The target is a peptidase S24/S26A/S26B/S26C domain-containing protein from Neisseria.

Target sequence: MDSQAIRLYENHQSNQQDKQIFHGMGDFGGLDLVMYRPESDCMKPAILKSDVVGLLPCESYQGCGVYLVMVRGIDEPILRRVARSPKGLHLICDNELYQSDIAKPDDVAFLGRVKRLYRLHEL

Starting binder, a nanobody numbered sequentially along the chain: DVQLVESGGGVVQPGGSLRLSCVASGYTYSIFLMGWYRQAPGKEREKVAHIARTGFADYADSAKGRFTISRDESKNTVYLQMNSLRPEDTAAYYCRALTLFFGDDYWGQGTLVTVSS

Every structure and every binding effect described here is a model's prediction, not an experimental finding.

### Step 1: position 56

Start in CDR2 of the binder. Phe56 lies against the target's Met70, Val71, Arg72, Asp107, Val108 and Ala109. Is the p.Phe56Trp variant worth synthesizing if the goal is tighter predicted binding?

Yes, likely worth it: it is predicted to bind better, and it becomes the current lead. Trp56 keeps all six neighbors, and its side chain adds a hydrogen bond to the backbone of target Asp106. Binder Ala52 loses its contact with Met70. The likely gain is that tryptophan is a larger aromatic with a polar group that phenylalanine lacks.

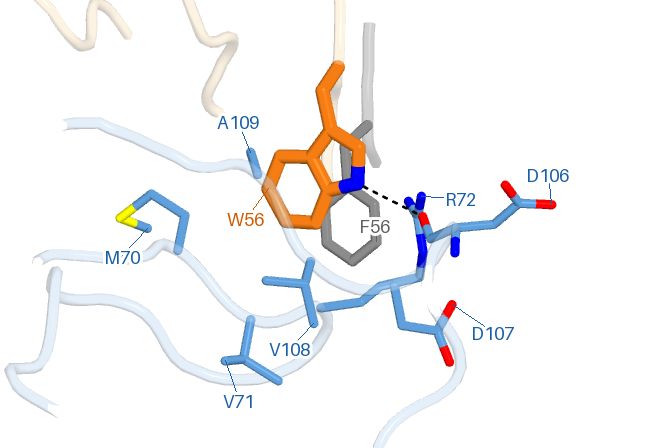
p.Phe56Trp beside target residues Met70, Arg72, Asp106 and Ala109, with the old side chain gray, the new one orange and the target blue. Only one of the repeated predictions is pictured each time, with dashes for its possible hydrogen bonds; a bond that most other predictions lack is treated as absent in the text.

### Step 2: positions 57 and 102

Two substitutions arrive together, p.Ala57Ile in CDR2 and p.Phe102Trp in CDR3. Ala57 makes a backbone hydrogen bond to target Arg72. Phe102 touches the target's Tyr9, His12 and Met35, and pairs backbone to backbone with Met35. Any predicted binding penalty from the pair?

None; it's a predicted bonus, and the pair joins the current lead. Both backbone bonds survive. Trp102 swaps Tyr9 for Arg37 and Val52, while binder Arg96 gains a side-chain bond to the backbone of target Asp75. Tryptophan's larger surface probably helps, but the two changes cannot be separated.

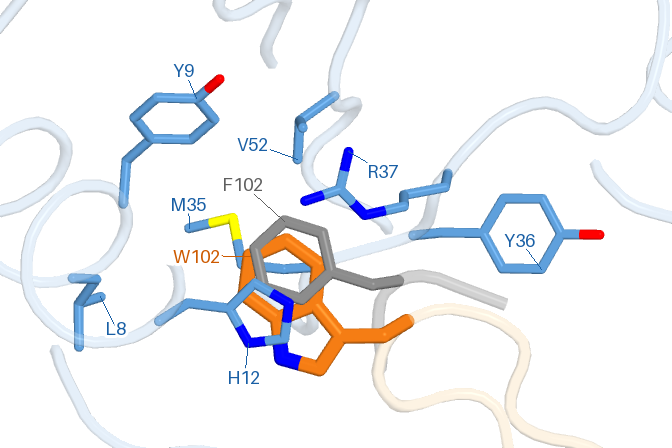
p.Phe102Trp near target residues His12, Met35, Arg37 and Val52.

### Step 3: position 98

Leu98, in CDR3, sits against target Pro77. Does p.Leu98Met strengthen how the binder holds onto the target?

No, predicted binding stays roughly where it was, and the current lead is unchanged. Met98 still meets Pro77, and neighboring Leu100 picks up target Leu55. Leucine and methionine are both hydrophobic and similar in size, which probably explains the small effect.

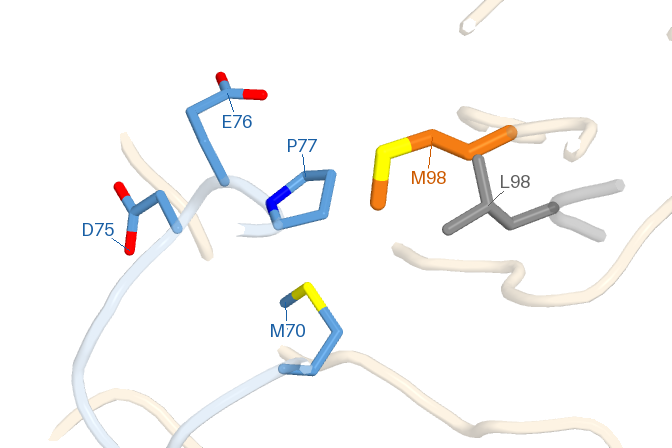
p.Leu98Met near target residues Asp75, Glu76 and Pro77.

### Step 4: positions 54 and 100

Now try p.Thr54Leu in CDR2 with p.Leu100Tyr in CDR3. Thr54 touches target Glu59, and Leu100 touches target Pro57. Choose one label for the pair: beneficial, detrimental, or neutral.

Detrimental, by prediction; the current lead stays. Leu54 still reaches Glu59. Tyr100 trades Pro57 for Val34 and Leu111, and its side chain hydrogen-bonds to the backbone of Leu111. On paper that looks like a richer set of contacts, so the contacts don't explain the loss, nor do they show which substitution is responsible.

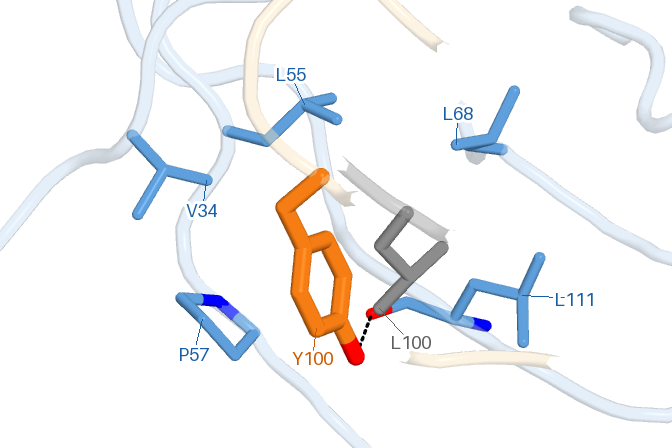
p.Leu100Tyr near target residues Val34, Pro57 and Leu111.

### Step 5: position 58

Asp58, in CDR2, lies against target Arg72, and its side chain hydrogen-bonds to the backbone of target Gly73. Is p.Asp58Glu worth synthesizing if the goal is tighter predicted binding?

No, it is predicted to bind much worse, so the current lead stays. Glu58 is modelled with the same contacts as Asp58, so they give no explanation. The charge is the same and only the length differs, which suggests that the longer side chain suits this spot poorly.

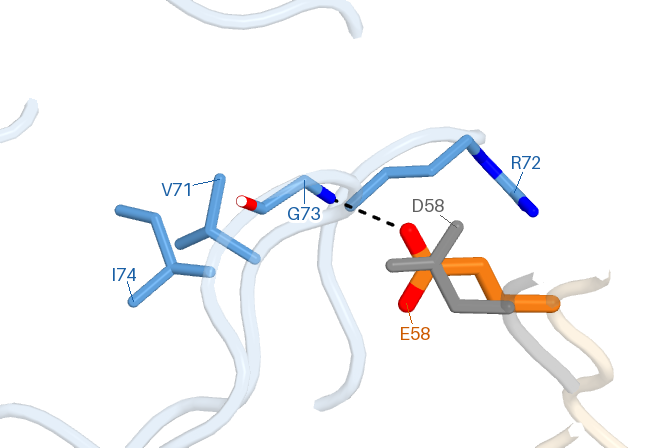
p.Asp58Glu near target residues Arg72 and Gly73.

### Step 6: positions 32, 54 and 101

Three substitutions come at once: p.Phe32Tyr in CDR1, p.Thr54Ser in CDR2 and p.Phe101Leu in CDR3. Phe32 touches target Leu111, Thr54 touches Glu59, and Phe101 touches His23 and Val34. Any predicted binding penalty?

None, and no bonus either, as far as the prediction goes. The current lead stays. Tyr32 moves to target Pro57, while Ser54 and Leu101 keep the neighbors of the residues they replace. The new side chains are chemically close to the old ones, a likely reason for so little change.

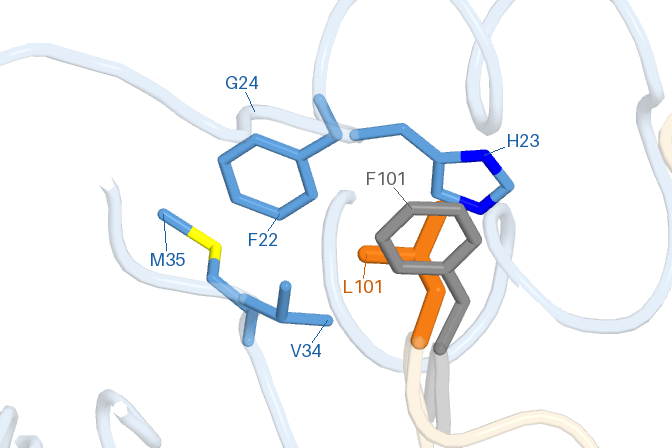
p.Phe101Leu near target residues His23 and Val34.

### Step 7: positions 52, 99 and 101

The next set is p.Ala52Leu in CDR2, with p.Thr99Arg and p.Phe101Leu in CDR3. Neither Ala52 nor Thr99 has a lasting contact with the target; Phe101 touches its His23 and Val34. Does this set strengthen how the binder holds onto the target?

Yes, it is predicted to strengthen binding by a large margin, and all three substitutions enter the current lead. Leu52 now meets target Met70, and Leu101 meets Tyr9, Val34 and Met35. Leu100 gains Leu55, while Arg99 still touches nothing lasting. Extra hydrophobic surface at position 52 may contribute, but no single change can take the credit.

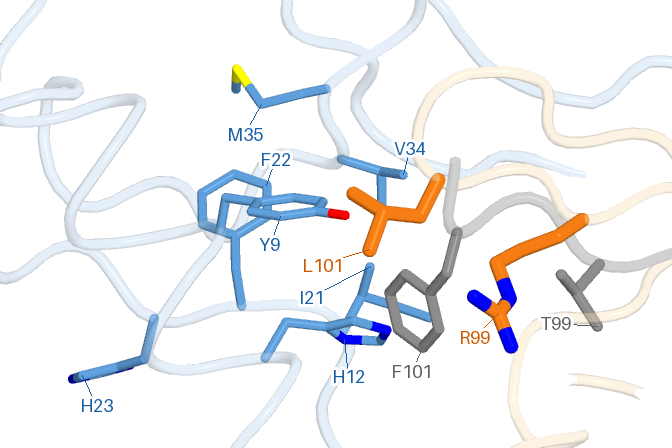
p.Phe101Leu and p.Thr99Arg near target residues Tyr9, Val34 and Met35.

### Step 8: positions 32 and 54

Return to p.Phe32Tyr and p.Thr54Ser, this time as a pair on the new lead. Phe32 rests against target Leu111 and Thr54 against target Glu59. Choose one label: beneficial, detrimental, or neutral.

Neutral, by prediction, and the current lead stays. Tyr32 keeps Leu111, while Ser54 has only a faint contact with Glu59. Serine is smaller than threonine, and the contact it gives up seems to matter little.

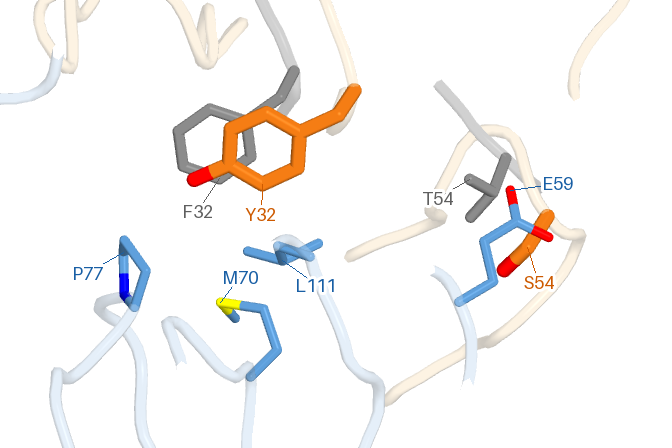
p.Phe32Tyr and p.Thr54Ser near target residues Glu59 and Leu111.

### Step 9: position 56 again

Trp56 touches the target's Met70, Val71, Arg72, Asp107 and Ala109, and its side chain bonds to the backbone of Asp106. Is p.Trp56Phe worth synthesizing if the goal is tighter predicted binding?

No, it is predicted to bind worse; the current lead keeps its tryptophan. Phe56 retains Arg72, Asp107 and Ala109 and regains Val108, but loses Met70, Val71 and the hydrogen bond. Binder His50 also lets go of target Asp75. Phenylalanine is smaller and has no polar group to replace that bond, the likely reason for the loss.

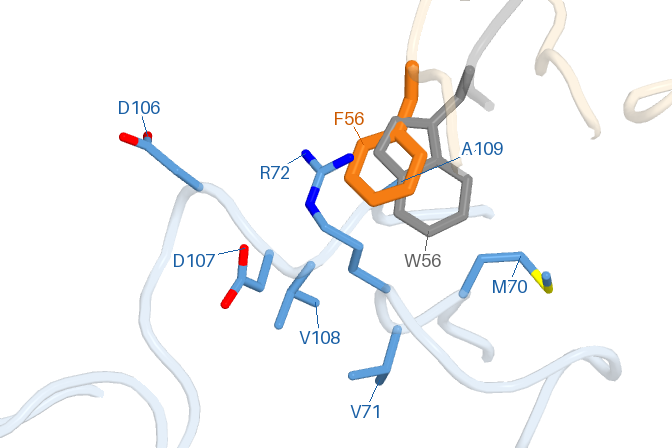
p.Trp56Phe near target residues Met70, Val71, Asp106 and Val108.

### Step 10: position 30

Ser30, in CDR1, has no lasting contact with the target. Any predicted binding penalty from p.Ser30Trp?

None, and no bonus either, by prediction; the current lead stays. Trp30 does find target Val34, so a large aromatic can gain a contact here without any expected benefit. The contacts don't say why.

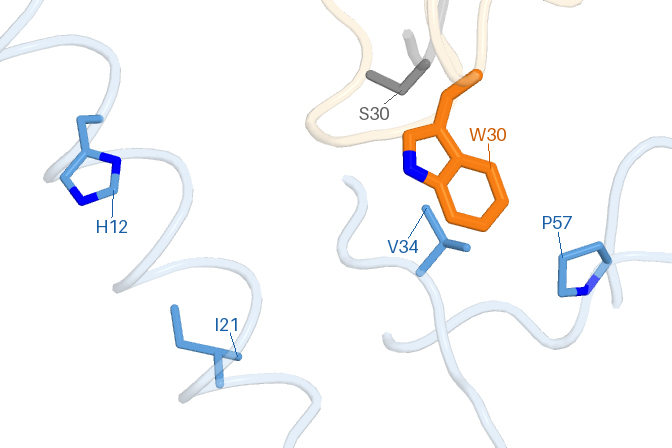
p.Ser30Trp near target residues Val34 and Pro57.

### Step 11: position 30, made smaller

Ser30 is the same idle residue as before. Does p.Ser30Ala strengthen how the binder holds onto the target?

No, predicted binding stays roughly where it was, as does the current lead. Ala30 touches nothing lasting either. With no contact to lose, trimming off a small polar group probably costs little.

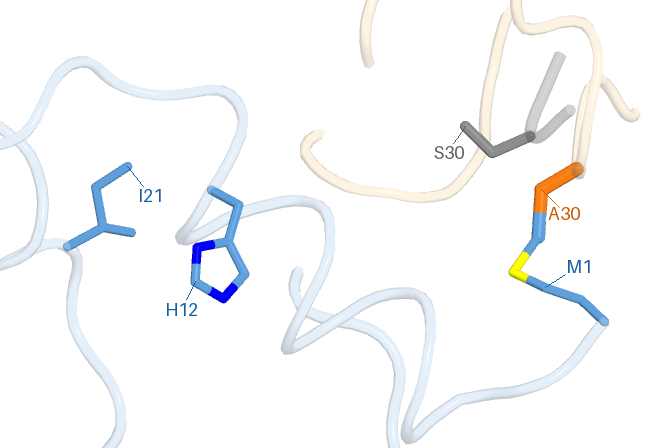
p.Ser30Ala near target residues Met1, His12 and Ile21.

### Step 12: positions 58, 100 and 101

Here p.Asp58Arg in CDR2 joins p.Leu100Ile and p.Leu101Phe in CDR3. Asp58 lies against target Arg72, and its side chain bonds to the backbone of Gly73. Leu100 touches Val34 and Leu55; Leu101 touches Tyr9, Val34 and Met35. Choose one label: beneficial, detrimental, or neutral.

Detrimental, and predicted to be severely so; the current lead stays. The model cannot settle on a reliable placement, so no new contacts can be read. One plausible contributor is Arg58, which would bring a positive charge toward the positive Arg72 of the target, but three changes are mixed here.

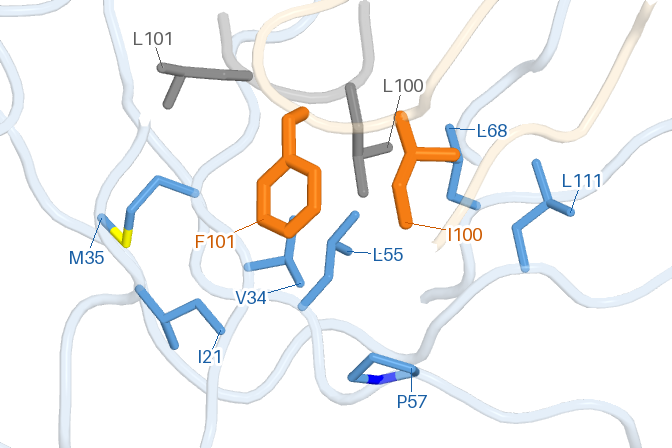
p.Leu100Ile and p.Leu101Phe near target residues Val34, Met35 and Leu55.

### Step 13: positions 29, 33 and 101

This set is p.Tyr29Asn and p.Leu33Pro in CDR1, plus p.Leu101Ile in CDR3. Tyr29 has no lasting contact, Leu33 touches target Met70, and Leu101 touches Tyr9, Val34 and Met35. Is the set worth synthesizing if the goal is tighter predicted binding?

No, it is predicted to bind worse, and the current lead stays. The whole modelled pose shifts. Pro33 holds Met70 and adds Leu111, Ile31 gains Pro57, and Leu52 gains Leu111. Against that, Ile101 keeps only a weak touch on Met35, Leu100 loses Val34 and Leu55, and Arg96 loses its bond to the Asp75 backbone. Asn29 remains idle. The lost CDR3 contacts probably outweigh the gains, though no one substitution can be blamed.

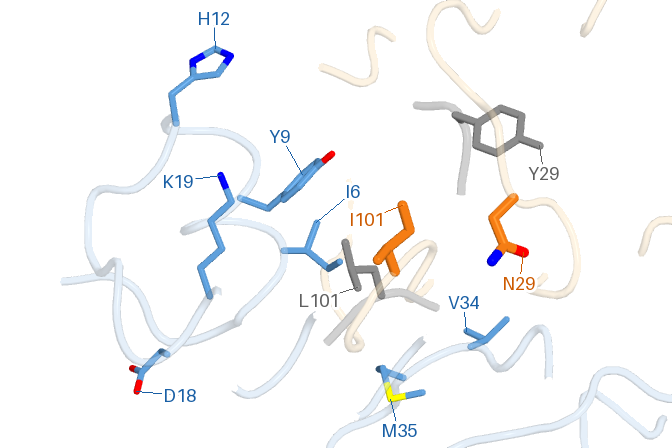
p.Leu101Ile and p.Tyr29Asn near target residues Tyr9, Val34 and Met35.

### Step 14: positions 29 and 102

Consider p.Tyr29Ser with p.Trp102Phe. Tyr29 is idle. Trp102 touches the target's Tyr9, Met35, Arg37 and Val52, and its backbone bonds to both Met35 and Arg37. Any predicted binding penalty?

Yes, a predicted penalty, so the current lead stays. Phe102 gains His12 and Phe22 and keeps the backbone pairing with Met35, but loses Val52 and the bond to Arg37. Ser29 touches nothing lasting. The smaller aromatic probably fills this site less well, though the change at 29 came along with it.

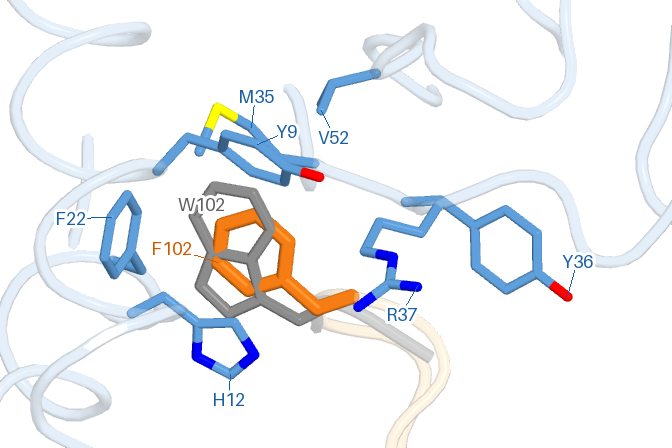
p.Trp102Phe near target residues Met35, Arg37 and Val52, with the old binder laid onto the new pose.

### Step 15: positions 30, 96 and 102

Next come p.Ser30Val, p.Arg96His and p.Trp102Met. Ser30 is idle. Arg96, in CDR3, forms a salt bridge with target Glu76 and a side-chain bond to the backbone of Asp75. Trp102 has the contacts just described for the lead. Does the set strengthen how the binder holds onto the target?

No, binding is predicted to get far weaker, and the current lead stays. The pose shifts, and neither Val30 nor His96 has a lasting contact. Met102 keeps Met35, Arg37 and Val52 but loses Tyr9 and both backbone bonds. Histidine is a weaker positive charge than arginine, a likely part of the loss among three mixed changes.

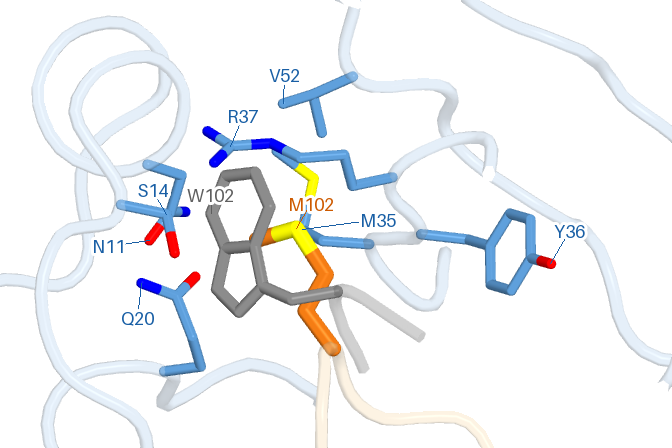
p.Trp102Met near target residues Met35, Arg37 and Val52.

### Step 16: position 50

His50, in CDR2, rests against target Asp75. Choose one label for p.His50Trp: beneficial, detrimental, or neutral.

Detrimental, with a large predicted loss; the current lead stays. Trp50 actually touches more of the target: Met70, Ile74, Asp75 and Glu76. Meanwhile Arg96 loses its bond to the Asp75 backbone. The bulkier ring probably disturbs that neighboring polar contact.

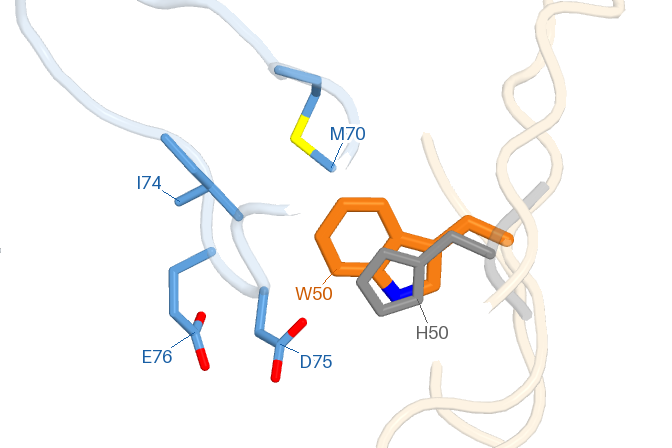
p.His50Trp near target residues Met70, Ile74, Asp75 and Glu76.

### Step 17: positions 27 and 96

Pair p.Tyr27Arg in CDR1 with p.Arg96Leu in CDR3. Tyr27 is idle, while Arg96 holds target Glu76 by a salt bridge and the Asp75 backbone by a hydrogen bond. Is the pair worth synthesizing if the goal is tighter predicted binding?

No, it is predicted to bind far worse, and the current lead stays. The pose shifts, Arg27 and Leu96 both lack lasting contacts, and Leu100 loses Leu55. Leucine has no charge to pair with Glu76, a likely contributor, though Tyr27 changed too.

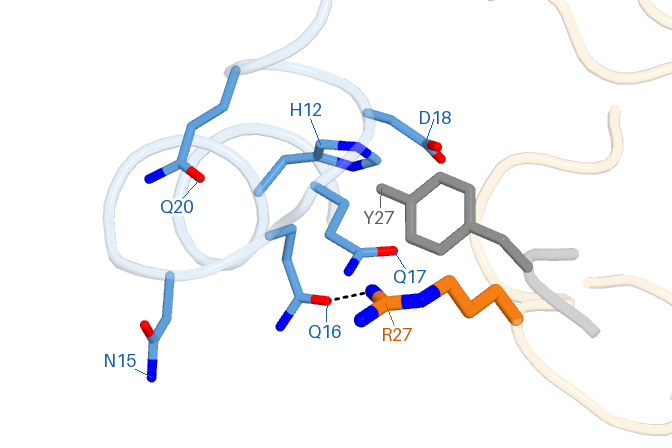
p.Tyr27Arg near target residues His12, Gln16 and Asp18.

### Step 18: positions 29 and 52

Here p.Tyr29Glu in CDR1 comes with p.Leu52Tyr in CDR2. Tyr29 is idle, and Leu52 rests against target Met70. Any predicted binding penalty from the pair?

Yes, a large predicted penalty, and the current lead stays. The model gives no dependable placement, so the contacts can't explain the result or divide the blame.

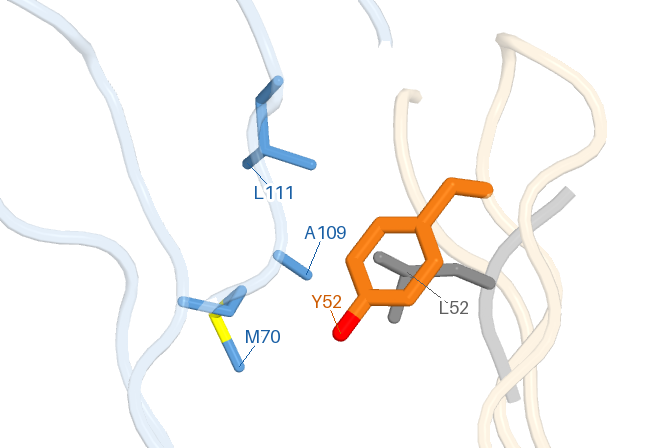
p.Leu52Tyr near target residues Met70, Ala109 and Leu111.

### What this target wants from a binder

The best design overall is the one from step 7, predicted to bind far better than the start. It carries Leu52, Trp56, Ile57, Arg99, Leu101 and Trp102.

Final sequence: DVQLVESGGGVVQPGGSLRLSCVASGYTYSIFLMGWYRQAPGKEREKVAHILRTGWIDYADSAKGRFTISRDESKNTVYLQMNSLRPEDTAAYYCRALRLLWGDDYWGQGTLVTVSS

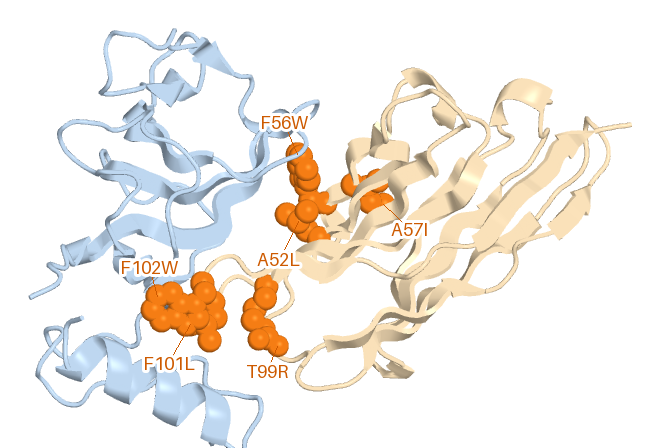
The whole final complex, target pale blue and binder pale orange, with the side chains that differ from the start as orange spheres.

The predictions favor a large aromatic at position 56 that can also hydrogen-bond: tryptophan wins over phenylalanine in both directions, each time as a lone change. They also favor keeping Asp58 and His50, since p.Asp58Glu and p.His50Trp each carry a large predicted cost alone. Near target Arg72 and Gly73, then, a short acid looks best, and beside Asp75 extra bulk is best avoided.

Other lessons are less certain because edits came together. Arg96 appears to matter for its positive charge facing Glu76; both replacements lose badly in the predictions, but in company. Trp102 looks preferable to phenylalanine or methionine. Leucine at 52 and 100 fits the hydrophobic patch around Met70, Val34 and Leu55, and the replacements tried for those two leucines all sit in losing sets. At 101, leucine and phenylalanine are not clearly separated.

Some positions are forgiving. Met98, Trp30 and Ala30 change little alone, as do Tyr32 and Ser54 together. The broader caution is that more contacts do not guarantee a better prediction: Trp50 gains neighbors and still loses.